# A helical minibinder against nucleotide pyrophosphohydrolase

The target was a nucleotide pyrophosphohydrolase, or possibly one domain of it: MRHYGELEALVIAWAAQKGILENGTPRAQAMKTWEETDELITAIENDNREEVIDALGDILVTIIIQAEMQGLKLVDCLESAYNVIAKRTGKMVDGQFVKDK

The starting binder had 92 residues: DLDEIMDLMIELMEKFIEAAENGDHEKVDRIIELLERIREELREELERAKKEGRGAGAAGREALEKLEKRLRIALRVVNRNLDQMFERIFNQ

Backbone model:
């Protein structure tokens, strides 16, 4: 079984091989993330498990490539976000977590 | 050239994972050794490109700067692959 870090390294190697890291732009890569998120919504609305799996993976791939373009370790970004959410309070409203005022 | 090296990086990581899961220690060692050799070659190429860029004219400098960028990307990929290979070996 591939470990997450190995998959992350493979994705970055793939992006390098395809010229994405040399020729892509952070803005264009962010638009790709938005596109894949829209595909996830469609997959959820269609109750299509295979399409949900694909869309979740594709979103993550775009985020991995974005972090590499920015010269960041994605895990550091996640740690920063977790440090914020670990202190967050709130409740569920209409299927979403709504933070306290 | 560098495109071929990127293709090779992907292939070697996939073969490394398979060899590690099968307990093929000799193949694991050979793959790591090959990647370390590729890393050294890329480092030498980057140093040459930097040296030539300092002495080049405007057109030559632009070409060498593009080569430097590609070499830096390749080195980051190789270093990430080696880090993950060592993590699997030392955490098993």
């Amino acid at each position: 079984m591939r470990h997450y870090g190995e998959l992350e390294a493979l994705v970055i190697a793939w992006a390098a091989q395809k010229g994405i890291l040399e020729n892509g732009t952070p803005r264009a890569q962010a638009m790709k993330t938005w596109e894949e998120t829209d595909e996830l919504i469609t997959a959820i609305e269609n109750d299509n498990r295979e399409e949900v799996i694909d869309a979740l993976g594709d979103i993550l791939v775009t985020i991995i490539i974005q972090a590499e373009m920015q010269g960041l370790k994605l895990v550091d970004c996640l740690e920063s976000a977790y440090n914020v959410i670990a202190k967050r309070t709130g409740k569920m409203v209409d299927g979403q977590f709504v933070k306290d005022k | 050239d560098l495109d071929e090296i990127m293709d090779l990086m992907i292939e070697l990581m996939e073969k490394f994972i398979e060899a590690a899961e099968n307990g093929d220690h000799e193949k694991v060692d050979r793959i790591i050794e090959l990647l370390e050799r590729i890393r050294e070659e890329l480092r030498e190429e980057l140093e040459r490109a930097k040296k030539e860029g300092r002495g080049a004219g405007a057109a030559g400098r632009e070409a060498l700067e593009k080569l430097e960028k590609r070499l830096r990307i390749a080195l980051r990929v190789v270093n990430r692959n080696l880090d993950q290979m060592f993590e699997r070996i030392f955490n098993q």

The site centered on the target helix running through E6, L10, A13 and Q17. It extended to target loop residues M1 to H3 at one end and L21 and E22 at the other, with target E68 alongside. Binder helices 1 and 3 covered this surface, with hydrophobic side chains in the middle and polar ones around the rim. All structures and outcomes here were computed, and none was confirmed by experiment.

## The polar rim and the central helix

The first mutation, R70Q, replaced a helix 3 arginine that lay against target E22 and formed a salt bridge with it. The binder with R70Q was predicted to bind more avidly than the starting design. The glutamine stayed against target E22 and hydrogen-bonded to it. On helix 1, binder D3 and I10 reached target Q17 and L10, and binder E14 paired with target R2, while on helix 3 binder I73 left target A16. The gain may therefore have come from a small reseating of the whole binder. This variant became the parent sequence.

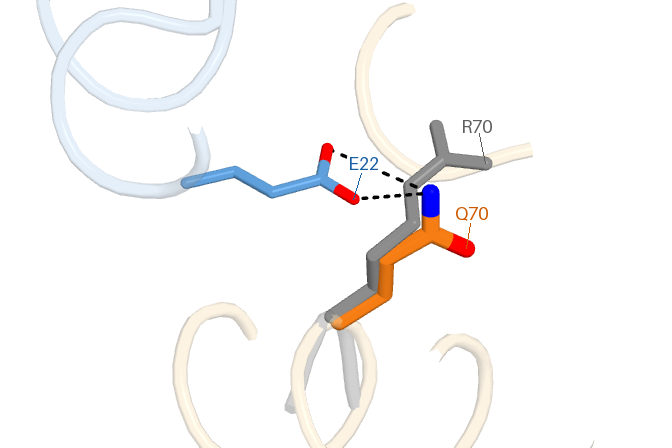
R70Q beside target E22, with the old side chain in gray, the new one in orange and the target in blue. Here and below, any dashes link polar atoms that lie close in one sampled model; the text follows the consensus of the predictions, so the two can differ.

I10V+Q84N+R88M altered both the center and the rim. Binder I10 had rested on target L10, A13 and W14, and binder Q84 on target G5 and E6. Binder R88 had touched target H3, bonded to the backbone of target M1 and paired with target E6. The mutant was expected to bind far less avidly than the parent sequence and was dropped. It had no reliable placement on the target. Shorter side chains and a lost charge could both have contributed.

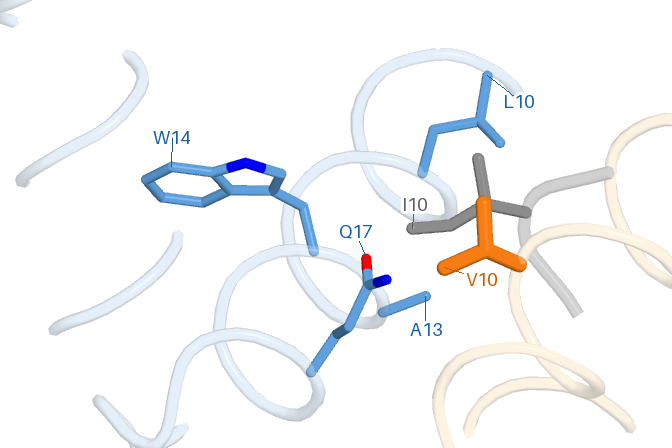
I10V with target L10, A13, W14 and Q17.

M13W+R88Q enlarged a helix 1 methionine lying on target L10 and removed the arginine paired with target E6. By prediction, the pair severely impaired binding, and the parent sequence stood. No dependable complex emerged, so crowding by tryptophan could not be told apart from loss of the salt bridge.

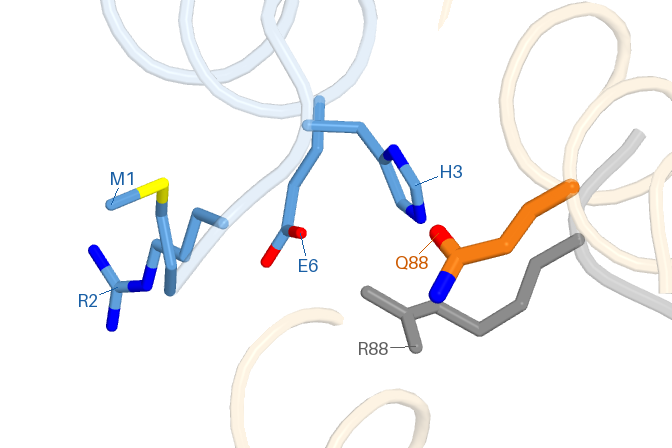
R88Q with target M1, R2, H3 and E6.

In D3Y+I10T+Q84L, the aspartate had touched target Q17, the isoleucine had covered the patch around target W14, and the glutamine had hydrogen-bonded to the backbone of target E6. With these mutations in place, computed binding fell steeply, and they were discarded. The binder's position was uncertain. Threonine may have been too polar for that patch, and a leucine side chain cannot hydrogen-bond, but neither was tested alone.

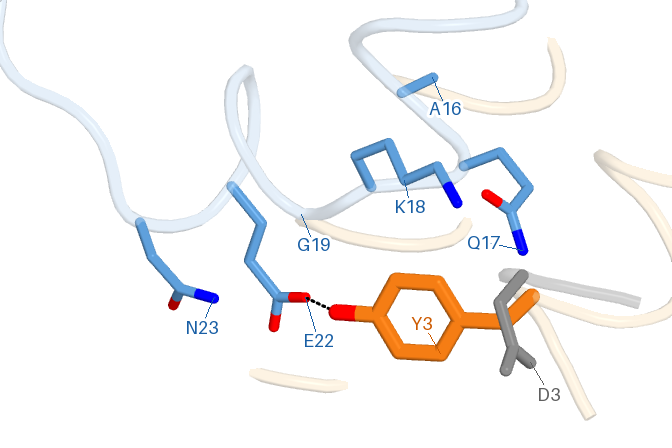
D3Y with target A16, Q17, K18, G19, E22 and N23.

## The loops at either end

E21W+K69S changed residues that hydrogen-bonded to the target backbone at opposite ends of the site, binder E21 to target M1 and binder K69 to target E22. For the binder carrying both, the modelled association was strongly disfavored relative to the parent sequence, which was retained. Neither new residue kept a lasting contact, although binder M13 reached target E6. Serine was probably too short, and tryptophan poorly suited to replace the polar bond.

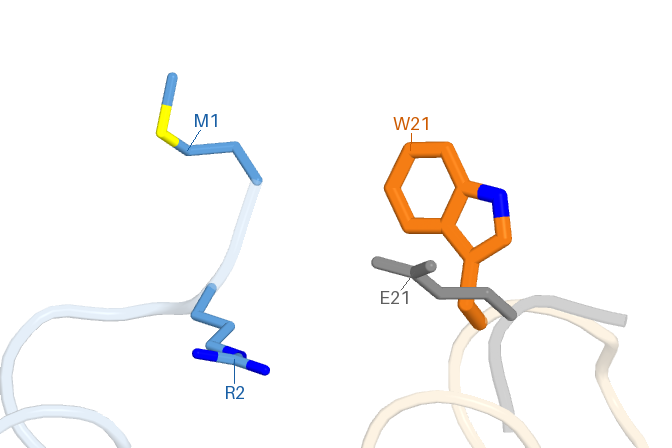
E21W with target M1 and R2.

E21N put a shorter, neutral amide in place of that same glutamate bonded to target M1. All told, the variant was predicted to bind about as well as the parent sequence, and it was not adopted. Asparagine kept the backbone bond, suggesting that the charge was dispensable here. Elsewhere, binder M13 met target E6 and binder I10 left target L10.

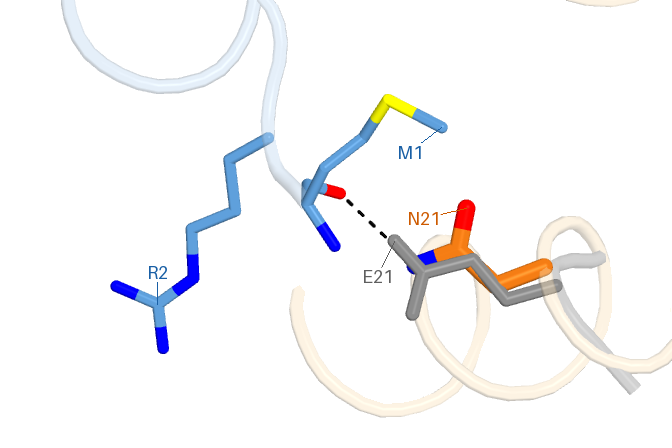
E21N with target M1 and R2.

## The flank around target E68

L2M+R80P+R88Q changed a leucine that only grazed target A16 and E22, along with two helix 3 arginines. Binder R80 had lain across target A9 and I12 and paired with target E68, while binder R88 had paired with target E6. This binder was expected to bind far less avidly than the parent sequence and was set aside. Its docking was unresolved. Proline, which lacks a backbone amide hydrogen, may have disrupted helix 3 and compounded the lost contacts.

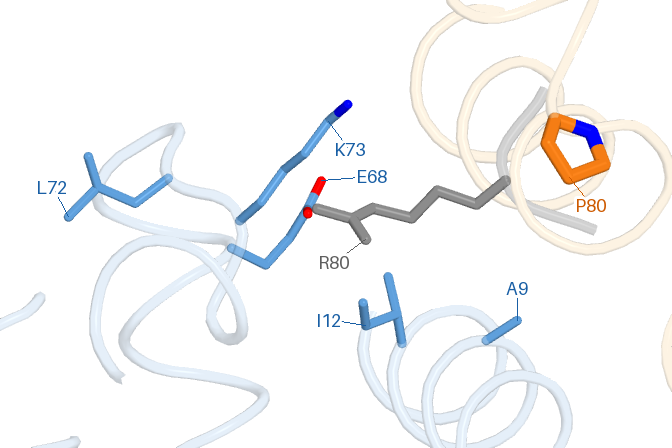
R80P laid onto the earlier design's pose, with target A9, I12, E68, L72 and K73.

E14F+R76Y put aromatic rings where binder E14 had formed a salt bridge with target R2, and binder R76 with target E68. The mutant was predicted to bind much less avidly than the parent sequence and went no further. It gave no trustworthy arrangement to inspect, but neither ring would have supplied the complementary charge.

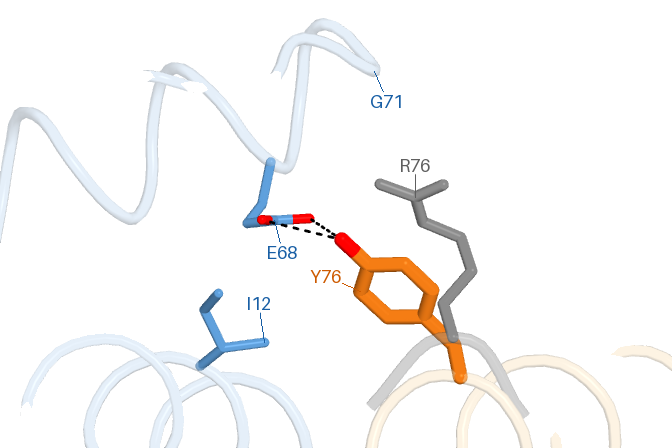
R76Y with target I12, E68 and G71.

Q70H+R80M exchanged the glutamine bonded to target E22 and the arginine spanning target A9, I12 and E68. The pair made essentially no difference to computed binding, so the parent sequence stayed. Histidine kept the hydrogen bond, and methionine kept the packing without the salt bridge. Binder R76 now also leaned on target E68 and binder M13 on target E6, while binder D7 lost its bond to target Q17. Unless the mutations offset each other, the aliphatic stem of binder R80 mattered more than its charge.

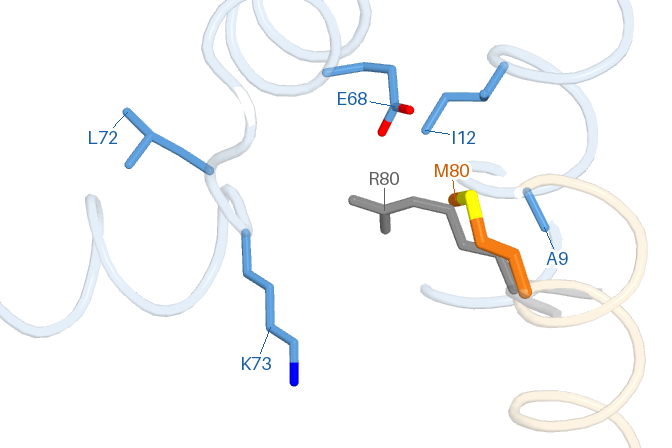
R80M with target A9, I12, E68, L72 and K73.

R76L+R80K+R88H replaced both arginines facing target E68 and the one facing target E6. With all three in place, predicted binding dropped sharply, and the variant was rejected. No well-defined complex was found. A lysine at position 80 apparently could not make up for the charges removed on either side.

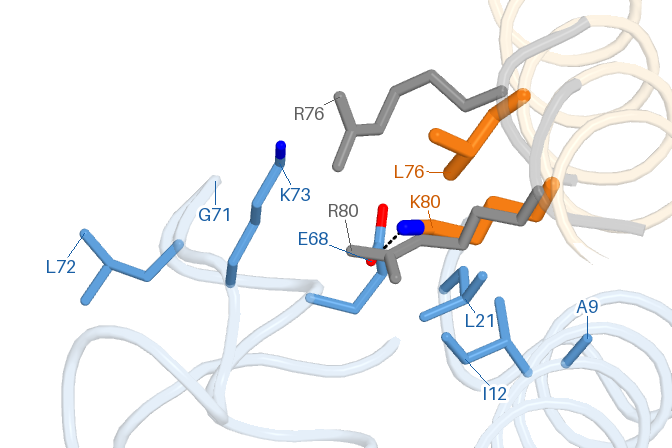
R80K and R76L with target residues including A9, I12, L21 and E68.

R76F changed only the arginine at position 76, whose partner had been target E68. For this binder, the computed association was heavily disfavored relative to the parent sequence, so arginine stayed. The variant could not be placed with confidence. As a single mutation, it pointed to the salt bridge as an anchor, consistent with the tyrosine and leucine variants, though a poor fit of the ring may also have contributed.

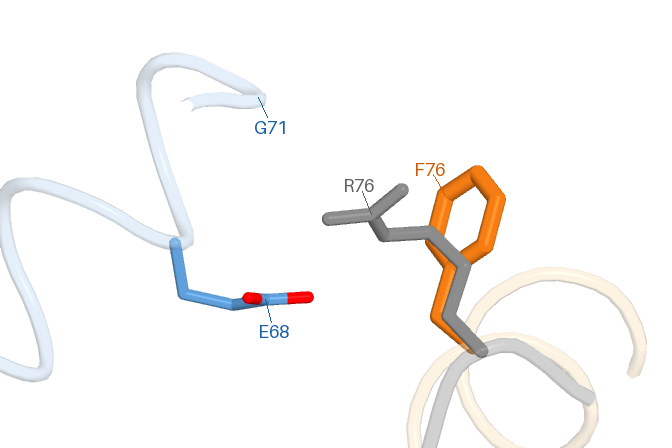
R76F with target E68 and G71.

## Along the central helix and out to binder helix 2

D3P+M6S lay near the start of helix 1, where the aspartate had touched target Q17 and the methionine target A16 and Q17. All told, the variant was predicted to bind more strongly, and it became the parent sequence. Serine kept both of the methionine's partners, while proline only brushed target Q17. Binder M13 gained target E6, but binder D7 and Q84 lost their hydrogen bonds. These contacts did not explain the gain. Proline is often tolerated in a helix's first turn, and smaller residues may have eased the approach.

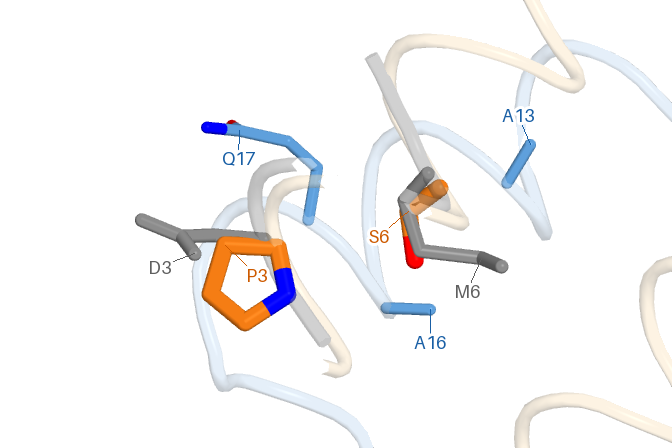
M6S and D3P with target A13, A16 and Q17.

I10M+I17W replaced two helix 1 isoleucines, the first seated on target L10, A13 and W14, the second on target R2 and E6. The binder with both was expected to bind far less avidly than the parent sequence and was not kept. Methionine traded target L10 for Q17, and tryptophan added target L10. Binder D7 and N81 gained hydrogen bonds, while binder S6 left target A16 and binder M13 left target E6. The longer or bulkier side chains may have shifted the helix, though the contacts gave no clear cause.

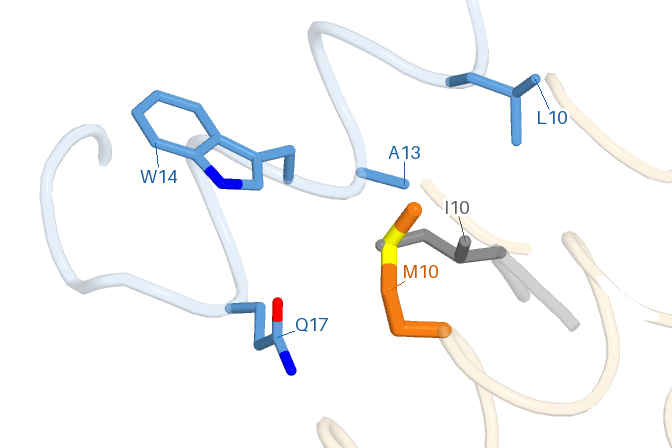
I10M with target L10, A13, W14 and Q17.

M13F+V77I+R80Y involved both contacting helices. Binder M13 had lain on target E6 and L10, and binder V77 on target A13. Binder R80 had engaged target I12, E68 and the backbone of target L72. The mutant was predicted to bind much less avidly than the parent sequence, which again stood. Phenylalanine kept the same partners, isoleucine added target A16, and tyrosine lay on target I12 and hydrogen-bonded to target E68, giving up the salt bridge and backbone bond. Since the R80M variant had tolerated losing that bridge, added bulk or rigidity seemed the likelier cause.

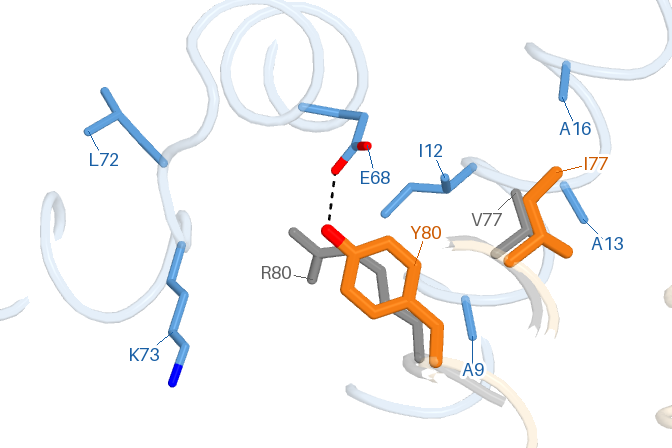
R80Y and V77I with target residues including I12, A13, A16, E68 and L72.

E26A removed a helix 2 glutamate that had no persistent contact with the target. It made no appreciable difference to modelled binding and was not carried forward. Alanine was likewise out of contact, which probably explained the result.

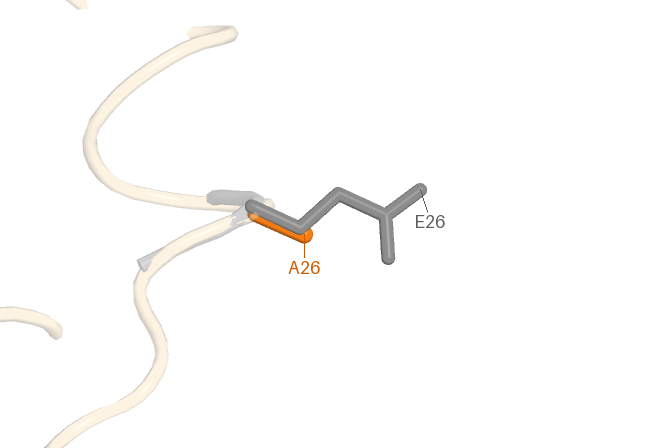
E26A, with no target residue near enough to be drawn.

D7G+R37Q+N81L touched all three helices. The aspartate had rested on target Q17, the arginine had made no stable target contact, and the asparagine had only skimmed target A9. With these mutations in place, predicted binding rose, and all three were kept. Leucine settled against target A9, glycine scarcely met target Q17, and glutamine stayed out of contact. Binder I10 traded target L10 for Q17, and binder Q84 regained its backbone bond to target E6. Covering the alanine with a hydrophobic side chain was a plausible benefit, but no variant isolated it.

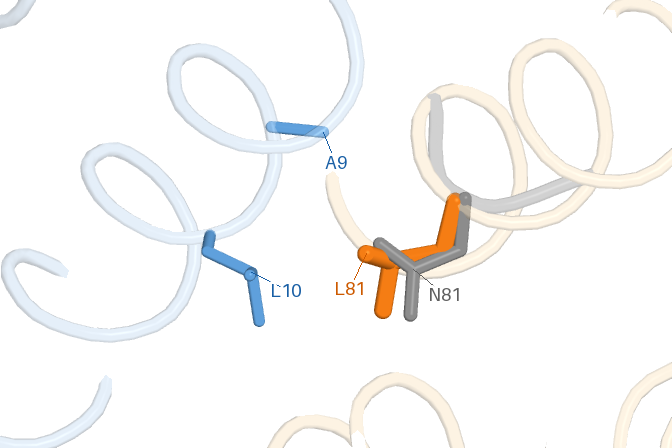
N81L with target A9 and L10.

## The whole interface

The best design carried D3P+M6S+D7G+R37Q+R70Q+N81L. Its interface was modelled with confidence, and it was predicted to bind far better than the starting design.

Its sequence was: DLPEISGLMIELMEKFIEAAENGDHEKVDRIIELLEQIREELREELERAKKEGRGAGAAGREALEKLEKQLRIALRVVNRLLDQMFERIFNQ

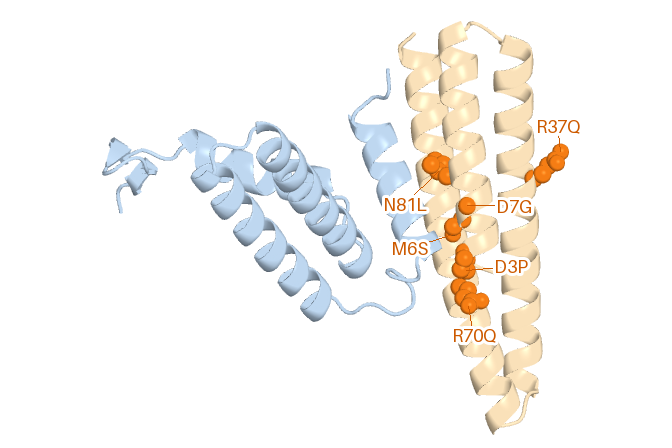
The final complex, with the target in pale blue, the binder in pale orange and side chains that differ from the start as orange spheres.

The predictions favored a center of moderately sized hydrophobic side chains, with binder I10, M13, I17, I73, V77 and L81 covering the target helix and adjoining loops. Near target A16 and Q17, they favored designs with compact residues at binder positions 3, 6 and 7, although these arrived only in combinations.

At the rim, the clearest case was for binder R76 opposite target E68. The favored designs also kept binder R88 against target E6, binder E14 against target R2, and backbone hydrogen bonds from binder K69 and Q84, though these were never mutated alone. Binder position 70 did better with glutamine than arginine, position 21 accepted a neutral hydrogen-bonding amide, and position 80 appeared to suit a long, flexible side chain.

The predictions argued against replacing binder R76 with a hydrophobic residue. Less certainly, because the mutations came in groups, they also disfavored changing binder I10 or R88, putting proline within helix 3, adding aromatic bulk to the center, and releasing both end loops at once.